# Substitutions in a minibinder against a plasmid stabilization system protein

The target is a plasmid stabilization system family protein from Desulfovibrionaceae: MSNRRVRWLRLALRDMDAIMEHIAKDDAATAHEVASRILQACNTLSHSSERGRAGRVPGTRELVMVALPYIVAYRVVRDEVHILRVLHHRMQRSS

The starting design is an 87-residue minibinder: NPSLEELIAIAKQLGKELPENFEEEDEDDEEEEEEQEAEEAGMSREELKEGALFYLILAMLAAKAGPKDLARYFWIVAKRYIRKASQ

The predicted pose of the binder on its target:
Amino acid sequence: MSNRRVRWLRLALRDMDAIMEHIAKDDAATAHEVASRILQACNTLSHSSERGRAGRVPGTRELVMVALPYIVAYRVVRDEVHILRVLHHRMQRSS
Amino acid sequence: NPSLEELIAIAKQLGKELPENFEEEDEDDEEEEEEQEAEEAGMSREELKEGALFYLILAMLAAKAGPKDLARYFWIVAKRYIRKASQ
């Protein structure tokens, strides 16, 4: 009943692509494993959209990845979860 | 190492599993296609095939996990690699 559709916005798609390309320079299999872990974490937001912390931008939330240097920025809009960005920890220094 | 024909078949099979409206392209896709084509300009046929396979696997992982918009994104990138490798 509280299952929200997870939707990836364009910037998040590009973020994910850039991350996968970066990791793949060293090892494609590692990139696929990291992708799977990020995807699984984002999928949990369909049922548990409140698990992330309050984001730096009002109205957003952040899911901090376990044992990976990534944060997923997202927003809950009605019955959807919008994935806004996938950020490396160093890329968040300005907040 | 999959052949080009095998990569084409995988992409076609995966395309059948994506929703019809999910295959509609955004207006920004043309800019991304031009940027990808610039990056592909020095790649060998084998490098193009490796790129295609890499993105097909990402597309399959996303489709299995649920976010079809991400699956479609990776699938489109993979198809561009296949197209270039076919030239």

The site is a mostly helical face of the target. Hydrophobic side chains run across it, including W8 on a strand and L13, M16, M20 and L39 on the helices, with H32 beside a patch of alanines. The target also presents a positive pair, R10 and R14, and a negative pair, D17 and E21. The binder covers this face with helices 3 and 4, while acidic residues in helix 2 and the preceding loop reach the arginines.

All structures and outcomes here are computed predictions, and no binding has been measured. Each variant is built on and compared with the current lead, which at first is the starting design.

## 1. D26E and F74Y

With D26E and F74Y together, the design ranks far lower. In the current lead, binder loop residue D26 forms a salt bridge with target R10, and F74 on helix 4 rests against target M16 and D17. The variant has no reliable placement on the target, so its contacts cannot be read.

Glutamate keeps the charge but lengthens the side chain, and tyrosine adds a hydroxyl that may be hard to accommodate. Either could be responsible, and neither is kept.

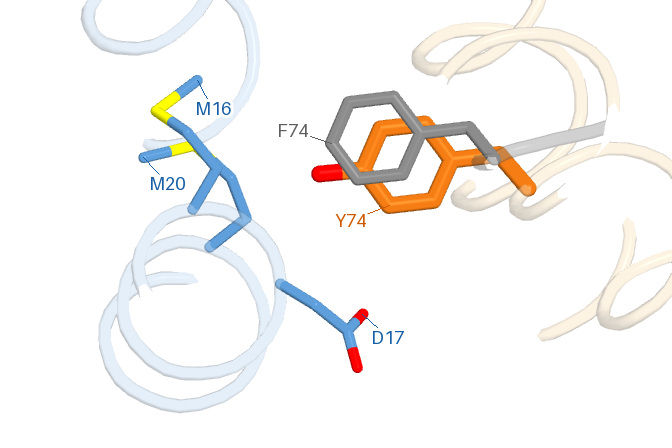
F74Y beside target M16, D17 and M20, with the old side chain in gray, the new one in orange and target residues in blue. In every panel, a dashed line is a polar contact in that particular model; the text goes by what most predictions agree on, which may be fewer bonds.

## 2. D28A and D29R

The loop substitutions D28A and D29R leave the ranking essentially unchanged. Binder position 28 only grazes target R10, whether it holds aspartate or alanine. D29 forms a salt bridge with R10, whereas R29 finds no lasting partner.

Binder D26 and E32 also pair with R10 in the current lead, which may make this one bridge dispensable. The starting design stays in place.

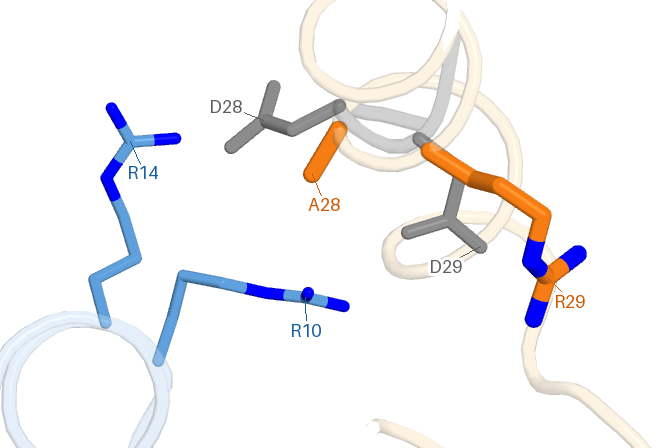
D28A and D29R near target R10 and R14.

## 3. Y55E

Y55E is expected to reduce affinity sharply. The tyrosine on binder helix 3 lies against target D17 and hydrogen-bonds to both D17 and E21. With glutamate there, the prediction no longer settles on a bound arrangement.

The likely problem is the loss of a ring that presents a hydrogen-bond donor to the carboxylates, compounded by a new negative charge beside them. Y55 stays.

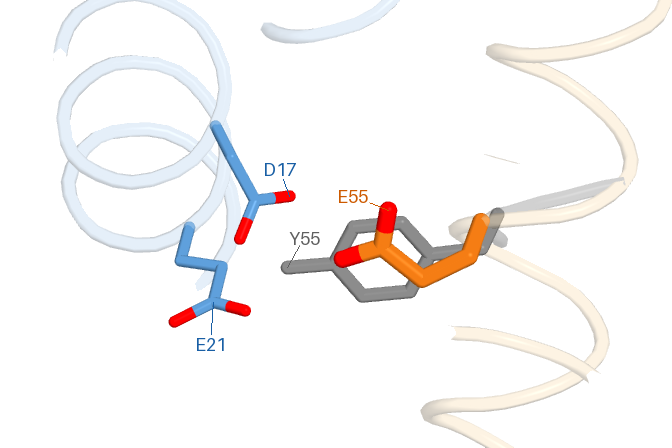
Y55E with target D17 and E21.

## 4. E39A, F54Y and I57F

The modelled interface deteriorates severely with E39A, F54Y and I57F. In the current lead, F54 on binder helix 3 nestles among target M20, A24, A28, A31 and H32, with a backbone hydrogen bond to H32. Binder I57 also leans on H32, and E39 on helix 2 sits near the like charge of target E21.

The variant yields no trustworthy complex and is dropped. Removing a repulsion looks harmless, so crowding by the larger side chains at 54 and 57 is plausible, but the three effects cannot be separated.

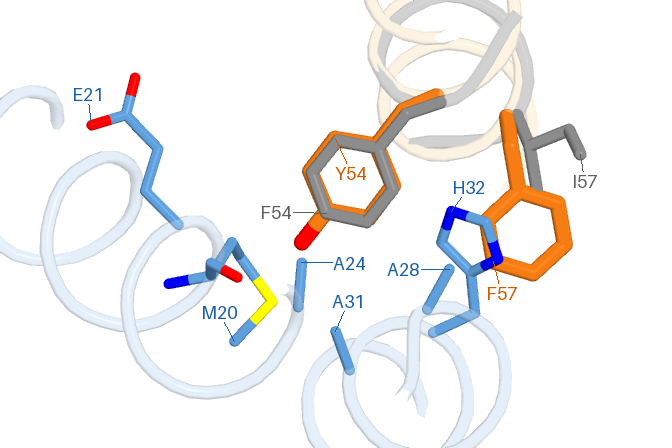
F54Y and I57F laid onto the earlier design's pose, among target M20, A24, A28, A31 and H32.

## 5. D69F

D69F underperforms in silico. On binder helix 4, D69 touches target W8 and hydrogen-bonds to its backbone. F69 makes no persistent contact, and nearby binder P67 loses its contact with target L39.

A carboxylate can accept a hydrogen bond from a strand's backbone, and a phenyl ring cannot replace that interaction. This probably explains the decline, and the aspartate is retained.

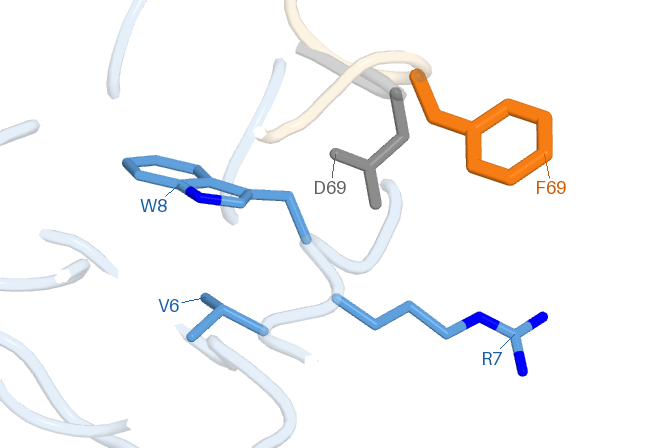
D69F next to target V6, R7 and W8.

## 6. L58T and L70K

Combining L58T with L70K puts the variant far lower in the ranking. Binder L58 on helix 3 normally meets target M20 and H32, while L70 on helix 4 fits against target W8, L13 and M16. After the change, the binder's position is uncertain.

Threonine is shorter and more polar than leucine, and lysine brings a charge into hydrophobic surroundings. Either or both could disrupt the packing, and the pair is discarded.

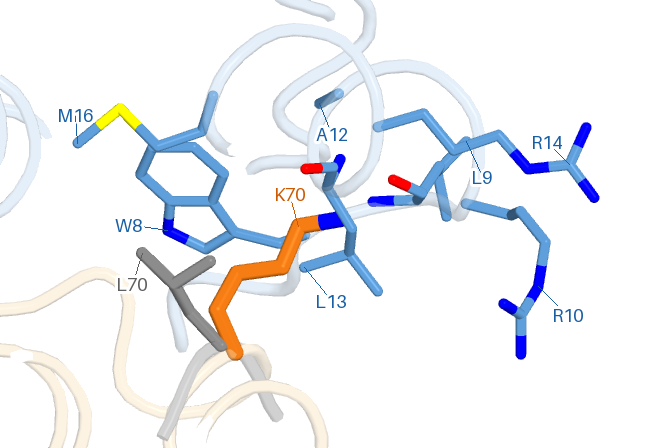
L70K superimposed on the earlier design's pose, with target residues including W8, L13 and M16.

## 7. F74L

A large loss of affinity is predicted for F74L. The original ring lies across target M16 and D17, and the leucine variant cannot be placed with confidence.

Leucine is still hydrophobic, so that property alone seems insufficient at binder position 74. The size and flat shape of phenylalanine probably matter, and it remains in the current lead.

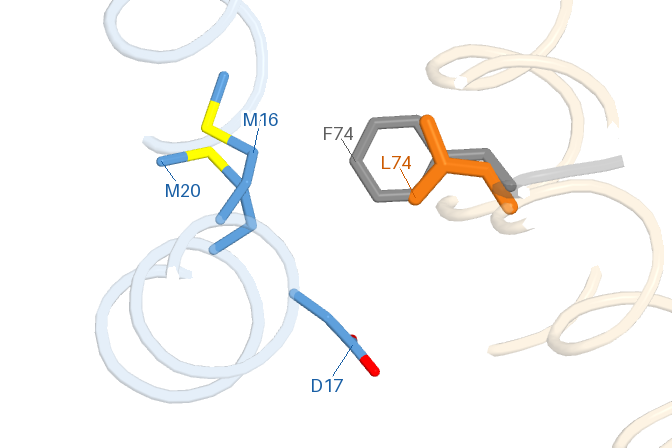
F74L facing target M16, D17 and M20.

## 8. D26N and I57M

The variant carrying D26N and I57M ranks lower. Neutral N26 gives up the salt bridge and packing that D26 has with target R10, while M57 still touches target H32. Elsewhere, binder A62 loses contact with target L39, and binder F74 with target M16.

The missing charge pair is one possible cause, and a shift in helix packing around methionine is another. Neither substitution is carried forward.

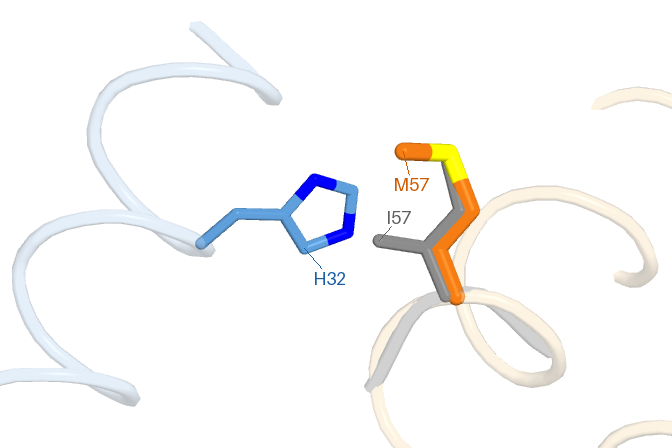
I57M against target H32.

## 9. F74R

F74R underperforms by a wide margin in silico. The phenylalanine's packing against target M16 and D17 gives way to a complex too uncertain to interpret.

Arginine might seem a natural partner for D17, but proximity to an acid does not guarantee a useful salt bridge. Together with F74L, this suggests a space that suits the phenyl ring closely, and F74 is kept.

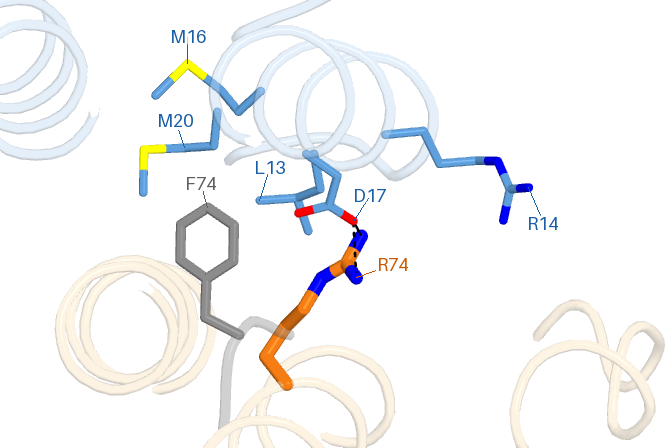
F74R among target L13, R14, M16, D17 and M20.

## 10. Y55I

With Y55I, the modelled interface deteriorates greatly. Isoleucine cannot reproduce the tyrosine's hydrogen bonds to target D17 and E21, and no dependable binding mode emerges.

Since this replacement is neutral, charge repulsion cannot account for both results at binder position 55. The shared loss of tyrosine's reach and hydroxyl is a better explanation. The current lead is unchanged.

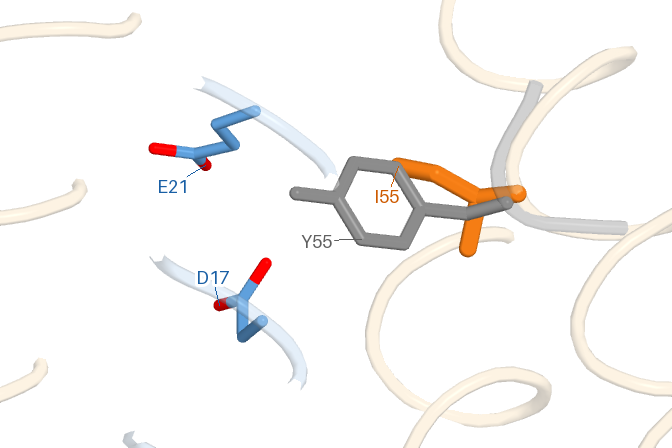
Y55I overlaid on the earlier design's pose, beside target D17 and E21.

## 11. D28W, L58Y and D69L

D28W, L58Y and D69L together rank far lower. In the current lead, binder D28 hardly reaches target R10, L58 sits against target M20 and H32, and D69 bonds to the backbone of target W8. The variant has no well-defined position on the target.

Tyrosine may be too bulky at 58, and a leucine side chain at 69 cannot hydrogen-bond. The share of each substitution is unknown, and all are set aside.

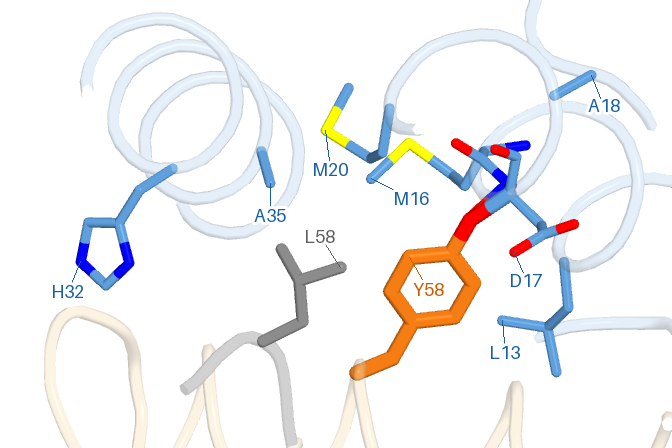
L58Y with surrounding target residues, including M16, M20, H32 and A35.

## 12. E32D, D69Y and Y73L

Affinity is expected to fall steeply with E32D, D69Y and Y73L. Binder E32 on helix 2 originally bridges to target R10 and R14, and D69 engages target W8. Binder Y73 on helix 4 covers target L13 and D17 and hydrogen-bonds to the latter.

No credible complex is predicted, and the variant is not kept. It shortens a charged side chain, removes the carboxylate at 69 and takes away the ring at 73, any of which could contribute.

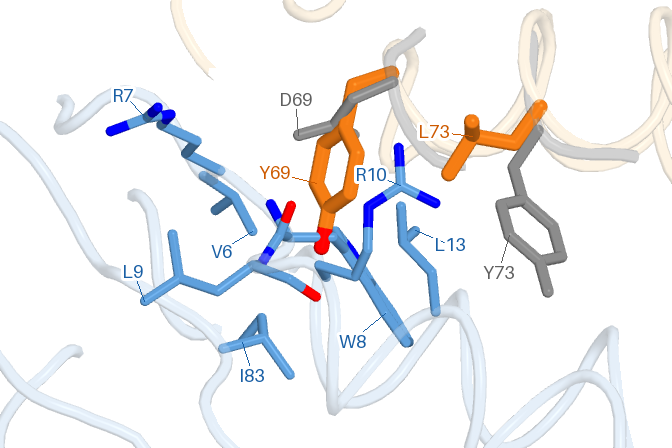
D69Y and Y73L placed on the earlier design's pose, near target residues including W8, R10 and L13.

## 13. E32Q, F54N and A62V

The combination of E32Q, F54N and A62V underperforms heavily in silico. Glutamine lacks the charge that pairs binder E32 with the target arginines. Asparagine is a small, polar replacement for the ring lying between target M20, H32 and the alanine patch, and valine adds bulk where binder A62 on helix 3 meets target L39.

The bound geometry is unresolved, so these remain possible explanations only. The starting design is still the current lead.

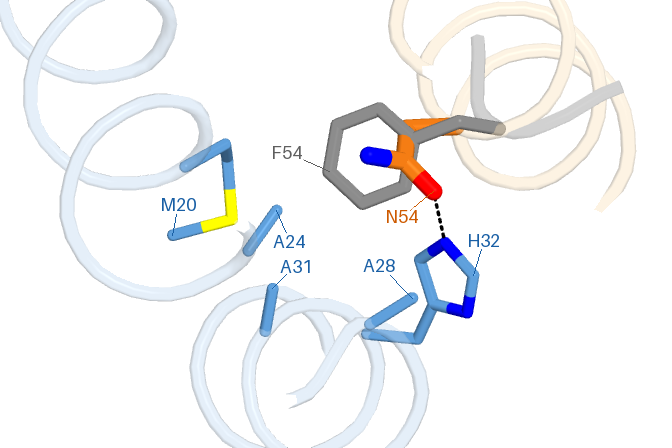
F54N among target M20, A24, A28, A31 and H32.

## 14. D69Y

On its own, D69Y ranks far lower. The tyrosine reaches target L13 but gives up the aspartate's packing and backbone hydrogen bond with target W8. Binder P67 again loses contact with target L39.

Both aromatic replacements thus point to the value of a short hydrogen-bond acceptor here, although the contacts do not explain why tyrosine fares worse than phenylalanine. D69 stays.

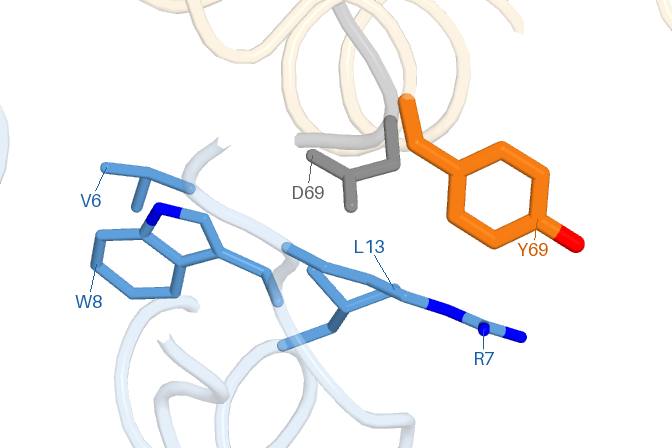
D69Y alongside target V6, R7, W8 and L13.

## 15. P67F

P67F is expected to enhance affinity. Proline, in the binder loop between helices 3 and 4, touches target W8 and L39. Phenylalanine keeps those partners and extends to target V6, C42 and N43.

The larger ring appears to cover a mostly hydrophobic patch that proline leaves partly open. Binder A62 loses contact with target L39, and binder F74 with target M16, so neither contact seems essential. This variant becomes the current lead.

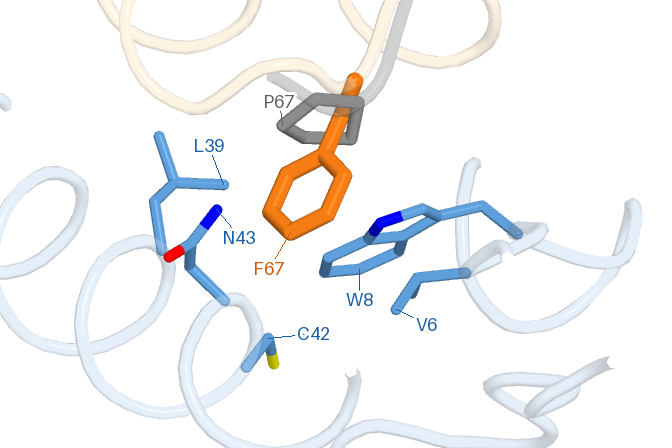
P67F with target V6, W8, L39, C42 and N43.

## 16. E40M and V77K

Adding E40M and V77K improves the modelled interface. Binder position 40 on helix 2 has no sustained target contact before or after. On helix 4, V77 has none either, but K77 lies against target D17 and forms salt bridges with D17 and E21. Binder D28 also gains a salt bridge to target R10, and binder Y55 now rests against target E21.

A long, positive side chain suits the acidic pair, making V77K the likelier contributor, though it is not tested alone. Both substitutions join P67F in the current lead.

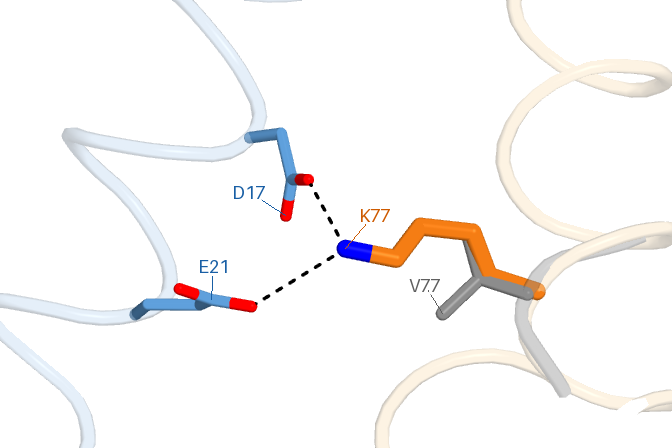
V77K beside target D17 and E21.

## 17. P19G, E39K and Y73F

With P19G, E39K and Y73F, the variant outperforms the current lead in silico. Binder K39 contacts target E21 and turns a like-charge pairing into a salt bridge. F73 still covers target L13 and D17, without the tyrosine's hydrogen bond. Binder loop position 19 has no stable target contact as either residue.

Meanwhile, binder D28 and E32 lose their bridges to target R10, and E32 comes close to the like charge of target D17. The charge reversal at 39 may outweigh these costs, but its effect is not isolated. All three substitutions are kept.

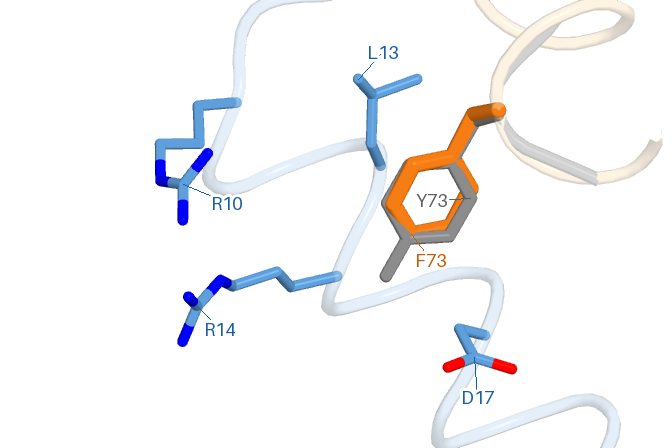
Y73F near target R10, L13, R14 and D17.

## What this target wants from a binder

The best design is variant 17, which carries P19G, E39K, E40M, P67F, Y73F and V77K: NPSLEELIAIAKQLGKELGENFEEEDEDDEEEEEEQEAKMAGMSREELKEGALFYLILAMLAAKAGFKDLARFFWIKAKRYIRKASQ

It ranks far higher than the starting design, and its interface is predicted with confidence.

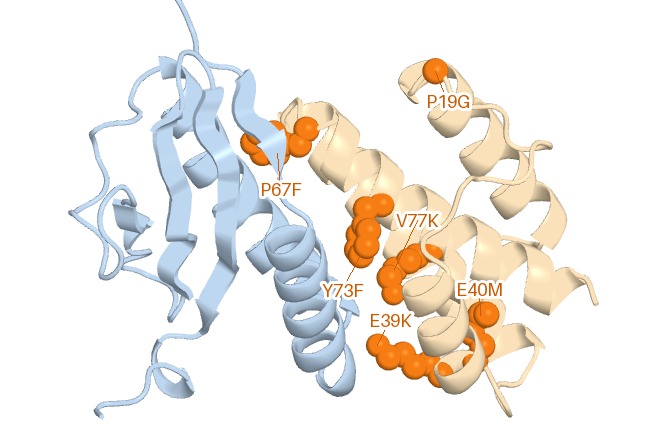
The whole final complex, with the target in pale blue, the binder in pale orange and side chains that differ from the start as orange spheres.

The predictions favor a closely fitted hydrophobic center. On binder helix 3, F54 covers target M20 and the alanine patch, and joins I57, L58 and L61 around target H32. In the loop, a large ring at 67 reaches from target V6 and W8 to L39, C42 and N43. On helix 4, L70, F73 and F74 span target W8, L13 and D17. Single substitutions support phenylalanine at 67 and 74, while the evidence for 54, 58 and 70 comes only from combined changes.

Two polar side chains also appear important: binder Y55, which hydrogen-bonds to the target's acidic pair, and binder D69, which bonds to the backbone of target W8. The hydroxyl at binder position 73 seems dispensable, at least alongside the other final substitutions.

Around this center, the predictions favor complementary charges. In the final model, binder K39 pairs with target E21 and binder K77 with target D17. Binder D29 pairs with target R10, and binder E32 and E35 with target R14. Individual bridges to R10 can be lost without the design ranking lower.

The predictions argue against replacing Y55 or F74, or putting an aromatic ring at 69. More tentatively, they disfavor polar or bulkier residues at 54 and 58, a charge at 70, and an acid at binder position 39 facing target E21.